Researcher: The target is a bacterial hemerythrin, from a family of oxygen-binding iron proteins, and the binder is a nanobody.

Target sequence: MPLMVWNEKLSVGIAQFDEEHKQLVALVNQLFDAVQAGRSKEALGGILDSLVAYTKSHFTHEEEHFARLGYPDRDAHKAEHDALASQVLEVQRKYHAGATATLSMEVMNFLKNWLIKHIQGTDKKYGPFLKEKGVA

Starting binder sequence: QLQLVESGGGLVQAGGSLRLSCTASGRTYSMGWFRQGPGKEREFVALIIVTLGKTYYADSVKGRFTISRDNAKNTLYLQMNSLKSEDTAVYYCAADPSPYGPVLDPEYWGKGTRVTVSS

Here is the predicted structure of the unmutated complex.
Amino acid sequence: MPLMVWNEKLSVGIAQFDEEHKQLVALVNQLFDAVQAGRSKEALGGILDSLVAYTKSHFTHEEEHFARLGYPDRDAHKAEHDALASQVLEVQRKYHAGATATLSMEVMNFLKNWLIKHIQGTDKKYGPFLKEKGVA
Amino acid sequence: QLQLVESGGGLVQAGGSLRLSCTASGRTYSMGWFRQGPGKEREFVALIIVTLGKTYYADSVKGRFTISRDNAKNTLYLQMNSLKSEDTAVYYCAADPSPYGPVLDPEYWGKGTRVTVSS
Repeated sequence: MPLMVWNEKLSVGIAQFDEEHKQLVALVNQLFDAVQAGRSKEALGGILDSLVAYTKSHFTHEEEHFARLGYPDRDAHKAEHDALASQVLEVQRKYHAGATATLSMEVMNFLKNWLIKHIQGTDKKYGPFLKEKGVA
Repeated sequence: QLQLVESGGGLVQAGGSLRLSCTASGRTYSMGWFRQGPGKEREFVALIIVTLGKTYYADSVKGRFTISRDNAKNTLYLQMNSLKSEDTAVYYCAADPSPYGPVLDPEYWGKGTRVTVSS
């Protein structure tokens, strides 16, 4: 059973960002599946690295749109991005530096919960604004 | 349970200054100020992510308001300069003790302090 299941409550109403959010969900599920399957430290590290890289790319992509279009809440949104990126980077750093061969359920629940809350709460707010500016 | 106590609100003339304070009873990861004006929804004003030392502001207050924190006193400040009538609101301190909580939808809130800007 996947850790996260996409549903329309997660949609922000902007197709390109919905696709990026679906990719984030897929990466978190891939990491969870690898943990549950007992895969190697190298395999888990690779998936974690991909998740970190995609998260940063996705945040940059949103922030570029906010700056270009003048989204009023761009600084508040960036605050949440900075907080979340900081936590994901710390997970990555500890994983590569430590002797552990896996990730805890606390870490997996953190990744799931921040993604759900960020998308449904903070990201949803930009949907109407971006639609008004002609972003689909 | 994290407790947040605001102070410093009051009546001030347009163009004036006021400093709000908020003392937290325990550890915080993020702290910020939100406000609710008459007949309006609550809106973000300013935020500090304590461990990163980064500050963030709503566009409407940039250049006029400065958020800061005294780590030793676990106290958040909002210096409000060049106040305008549209800054009239109840100002709420809000915080999250966890790095995993949403910084823009914090779990803990103070009771608020009223700021009235007269012309």

Where does the nanobody sit?

Modeller: Against a mostly helical surface, running roughly from target R74 to V91 and from V107 to T122. Both chains are numbered sequentially, with no antibody scheme. The complexes are computed models, and every binding outcome is predicted from them rather than measured.

Researcher: Estimate whether the binder edit Y100M improves, impairs or maintains binding.

Modeller: It likely improves predicted binding, and becomes the running best. Binder Y100 rests on target F110, whereas methionine finds no lasting partner, and binder K62 also loses its contact with target D75. These losses don't explain the gain.

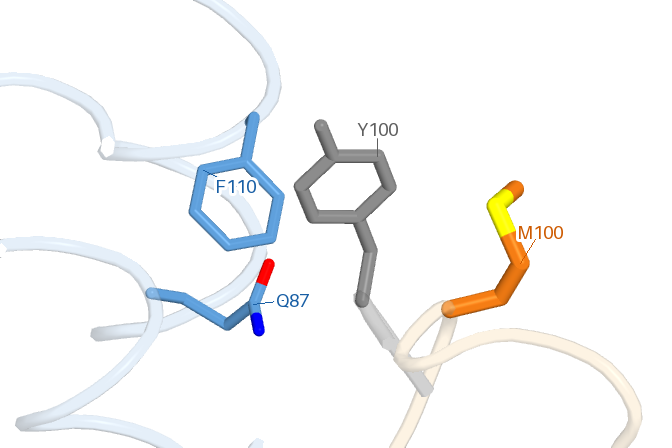
Y100M beside target Q87 and F110, with the old side chain gray, the new one orange and target residues blue. Each close-up shows one of several predicted models, with close polar atoms joined by dashes; a bond that most other predictions lack is treated as absent in the text.

Researcher: Is the binder worse after P102L than the running best is?

Modeller: Yes, it is predicted to bind far worse. Binder P102 lies against target K117, but the leucine variant cannot be placed reliably, so its contacts are unknown. Proline restricts the backbone, which may matter in the loop as it stands.

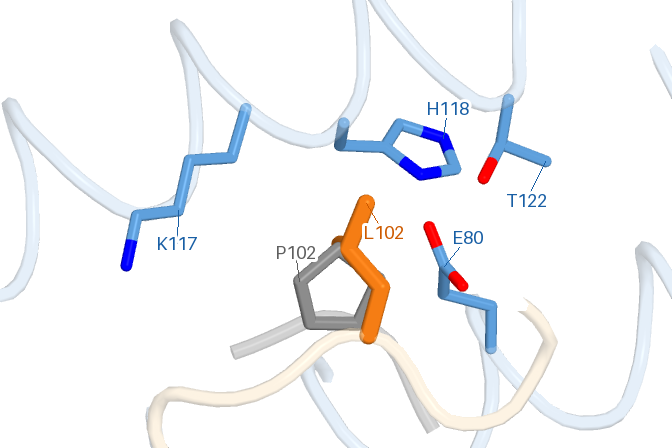
P102L with target E80, K117, H118 and T122.

Researcher: Does the L104N variant bind more tightly or more loosely than the running best?

Modeller: Far more loosely, by prediction. Binder L104 touches target A76, and with asparagine no dependable binding arrangement emerges. This version of the loop may rely on that nonpolar contact. The running best still carries only Y100M.

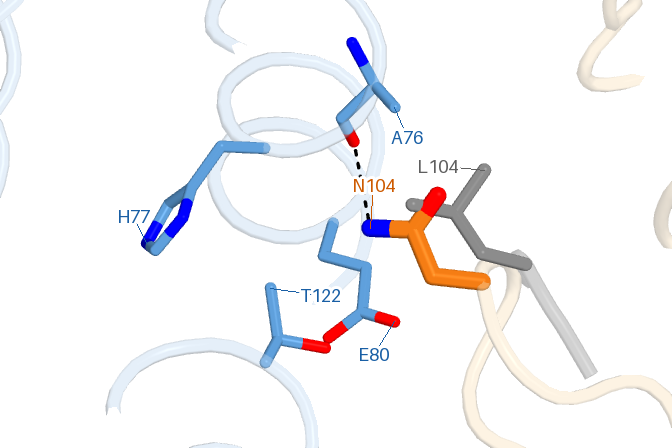
L104N with target A76, H77, E80 and T122.

Researcher: Say whether M100W/V103P raises binding.

Modeller: It does, by a large predicted margin, and both edits are kept. Where methionine has no stable contact, binder W100 spreads over target L84, Q87, V91, F110 and L111, a mostly hydrophobic patch suited to a broad indole ring.

Binder V103 touches target A79 and E80, with a backbone hydrogen bond to E80. Proline, which has no backbone NH, gives up that bond and sits against E80 and A83. Binder P102 also gains target W114. Tryptophan plausibly anchors the loop while proline shapes it, but this step can't separate their effects.

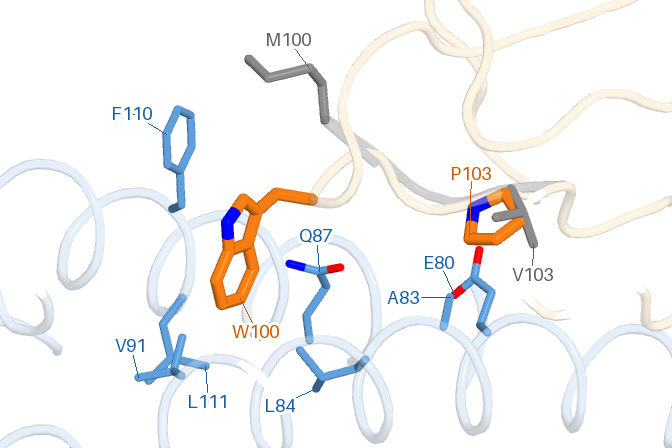
M100W/V103P with target E80, A83, L84, Q87, V91, F110 and L111.

Researcher: Does Y56K/L104W weaken or strengthen binding?

Modeller: It greatly weakens predicted binding. In the running best, binder Y56 lies across target D75, K78, A79 and D82 and hydrogen-bonds to D82. Binder L104 touches target A76 and E80, with a backbone hydrogen bond to E80. The variant docks differently, and neither new residue holds a contact. Losing the ring, crowding position 104, or both could be responsible.

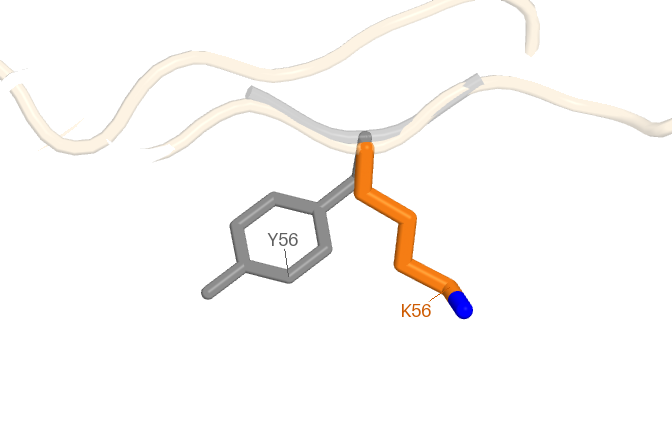
Y56K, with the old binder laid onto the new pose and no target residue near enough to draw.

Researcher: True or false: compared with the running best, L52I/P99T changes binding very little.

Modeller: False; modelled binding deteriorates sharply. Binder L52 rests on target D82 and S86, which isoleucine only grazes. Threonine keeps binder P99's contact with target Q87, and binder Y29 gains one with target A83. Isoleucine's branching near the backbone may fit poorly, or the loop may miss proline's rigidity.

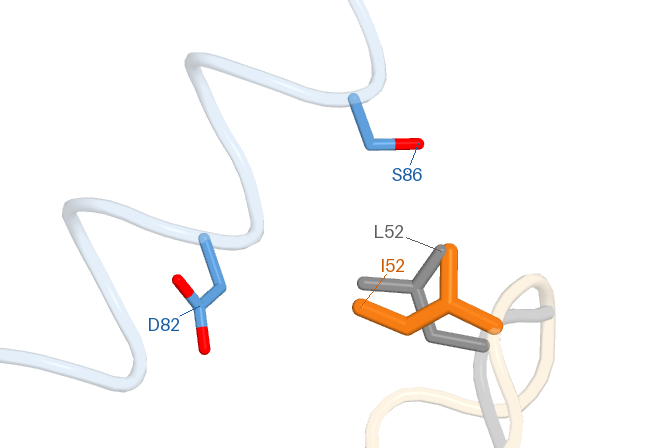
L52I with target D82 and S86.

Researcher: Estimate whether Y56H/P103R improves, impairs or maintains binding.

Modeller: It likely impairs it, with a large predicted loss. There is no trustworthy pose from which to read new contacts. Histidine may be too short to reproduce binder Y56's hydrogen bond to target D82. Arginine might seem suited to target E80, but it puts a long, flexible side chain where compact P103 meets E80 and A83. Either edit could be the cause.

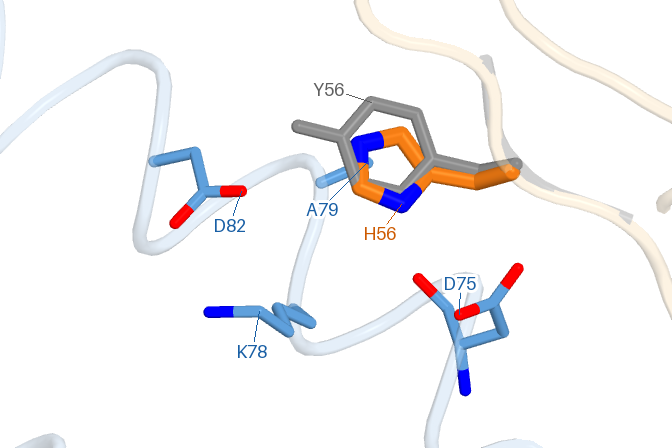
Y56H, with the variant laid onto the earlier design's pose, beside target D75, K78, A79 and D82.

Researcher: Is the binder worse after L47V/L104D?

Modeller: Yes, it is expected to bind far worse. The nanobody shifts to another pose, where position 47 loses its faint touch on target A79 and position 104 loses its hold on target A76 and E80. Aspartate would bring negative charge near E80, so repulsion is a reasonable guess, though L47V may contribute.

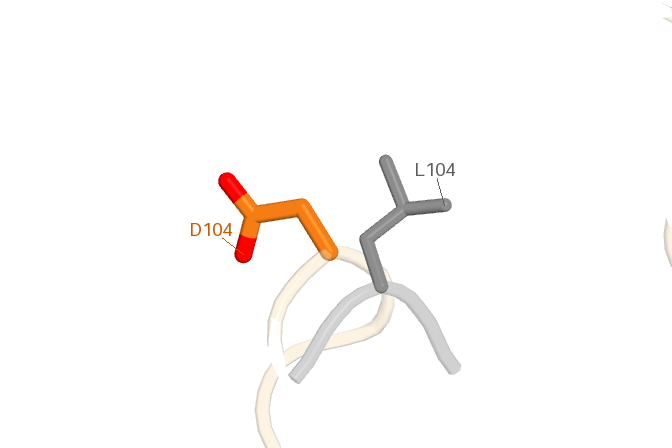
L104D, with the old binder laid onto the new pose and no target residue within drawing range.

Researcher: Does the T55K/P99H variant bind more tightly or more loosely?

Modeller: Much more loosely, in the prediction. Lysine at binder position 55 only brushes target D75, as threonine does, so the opposite charges yield no salt bridge. Binder H99 stays against target Q87 and adds a backbone hydrogen bond to it, but binder W100 loses target L84. Replacing proline may unsettle the neighbouring tryptophan.

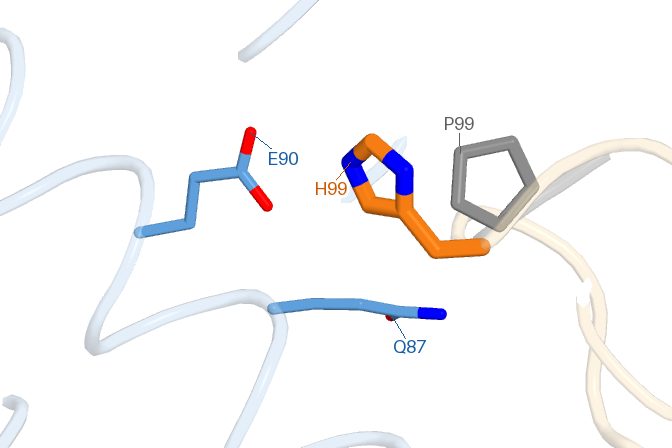
P99H with target Q87 and E90.

Researcher: Say whether P99Q alone raises binding.

Modeller: It doesn't; it lowers predicted binding substantially. Glutamine trades proline's packing against target Q87 for a backbone hydrogen bond. Meanwhile binder W100 loses target L84 and L111, and binder P102 loses target K117. With the edit isolated, I infer that P99 holds the loop in a shape that seats its neighbours.

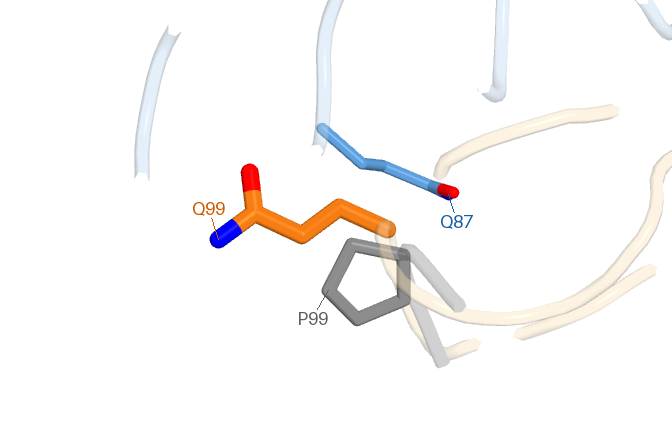
P99Q with target Q87.

Researcher: Does I49R/L104S weaken or strengthen binding?

Modeller: It weakens computed binding severely. Binder I49 sits on target A79 and A83, and binder L104 on target A76 and E80, while the variant has no reliable placement. The alanines offer a small nonpolar surface that probably accommodates arginine poorly, and serine has less to pack with than leucine. Their shares of the loss are unresolved.

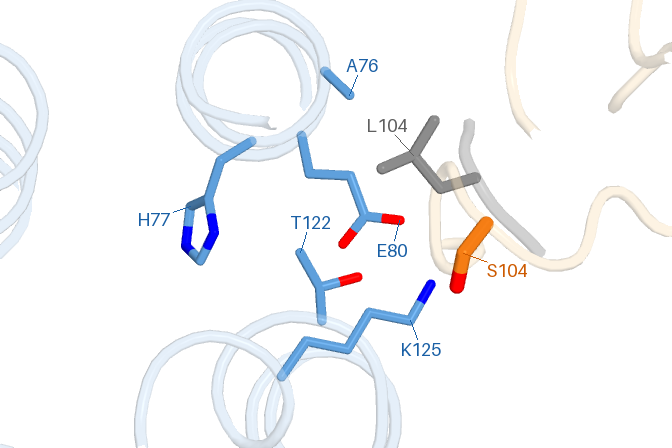
L104S, with the variant laid onto the earlier design's pose, beside target A76, H77, E80, T122 and K125.

Researcher: True or false: P99Y/W100I changes binding very little.

Modeller: False; predicted binding falls steeply, and no convincing complex forms. The edits remove both the proline against target Q87 and the indole covering the patch around target L84, F110 and L111. Loop shape and hydrophobic coverage may suffer together. The running best remains the start plus Y100W/V103P.

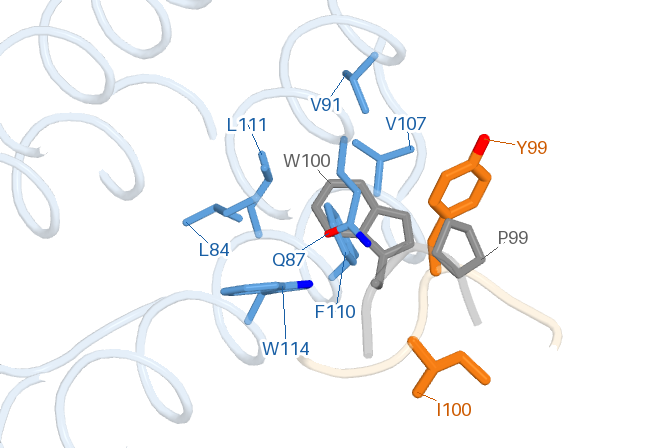
P99Y/W100I with target L84, Q87, V91, V107, F110, L111 and W114.

Researcher: Estimate whether S98N/P102L improves, impairs or maintains binding.

Modeller: It likely improves predicted binding, and both edits join the running best. Binder L102 keeps proline's contacts with target W114 and K117 and extends to E80 and H118. Binder N98 grazes target F110, where serine has no persistent contact, and binder W100 gains target V88.

P102L fares badly on the earlier loop, so context matters. W100 and P103 may now steady the loop enough for leucine's reach to help, or N98 may be what permits it.

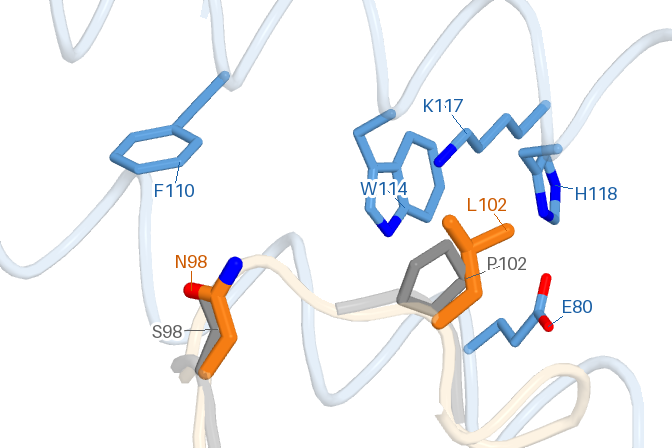
S98N/P102L with target E80, F110, W114, K117 and H118.

Researcher: Is the binder worse after W100T than the running best is?

Modeller: Yes, it is predicted to bind far worse. Binder W100 covers target L84, Q87, V88, V91, V107, F110 and L111, while threonine retains only F110. This single edit supports the idea that tryptophan anchors the interface by reaching across a patch that a small polar side chain cannot span.

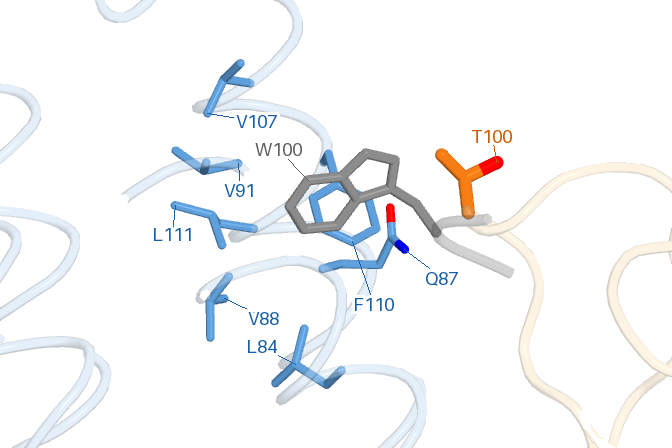
W100T with target L84, Q87, V88, V91, V107, F110 and L111.

Researcher: On this running best, does L104N make binding tighter or looser?

Modeller: Neither; it is predicted to bind about as well, and leucine stays. Binder N104 still lies against target A76 and E80, losing the backbone hydrogen bond to E80 but gaining a hydrogen bond to A76's backbone. Given this edit's large cost earlier, the remodelled loop probably depends less on leucine here.

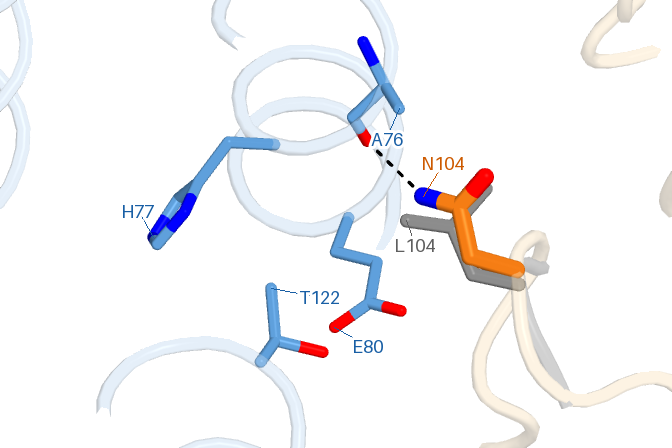
L104N beside target A76, H77, E80 and T122.

Researcher: Which design is best overall?

Modeller: The one carrying S98N/Y100W/P102L/V103P. It is predicted to bind far better than the start, with a confidently modelled interface.

Final binder sequence: QLQLVESGGGLVQAGGSLRLSCTASGRTYSMGWFRQGPGKEREFVALIIVTLGKTYYADSVKGRFTISRDNAKNTLYLQMNSLKSEDTAVYYCAADPNPWGLPLDPEYWGKGTRVTVSS

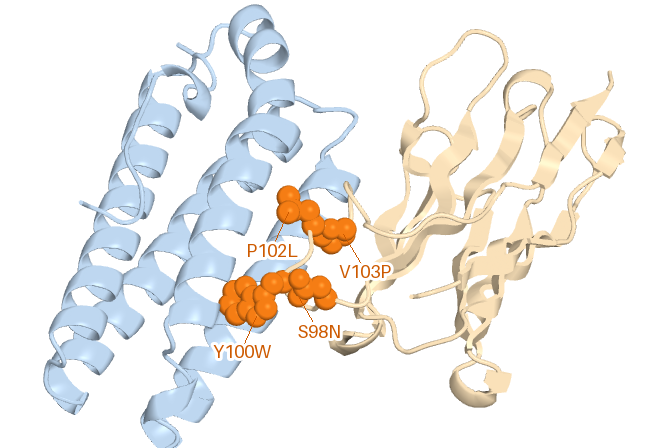
The whole final complex, with the target pale blue, the binder pale orange and side chains that differ from the start as orange spheres.

Researcher: What does this target want from a binder?

Modeller: The predictions favor tryptophan at binder position 100, on the hydrophobic patch around target L84, V88, F110 and L111, with proline at 99 beside it. Single edits support both. Paired edits favor compact proline at 103, against target E80 and A83, and then leucine at 102, alongside N98, reaching target W114 and H118. In that loop, position 104 accepts leucine or asparagine against target A76 and E80.

Elsewhere, the favored design keeps nonpolar binder I49 and L52 against the target helix, aromatic binder Y56 hydrogen-bonded to target D82, and salt bridges from binder K54 to target D82 and binder D59 to target R74. No step edits those bridges.

The predictions disfavor shrinking W100 or replacing P99, even for an added hydrogen bond. Less certainly, since the edits come in pairs, they disfavor charged side chains at binder positions 49, 56, 103 and 104, and a bulky ring at 104.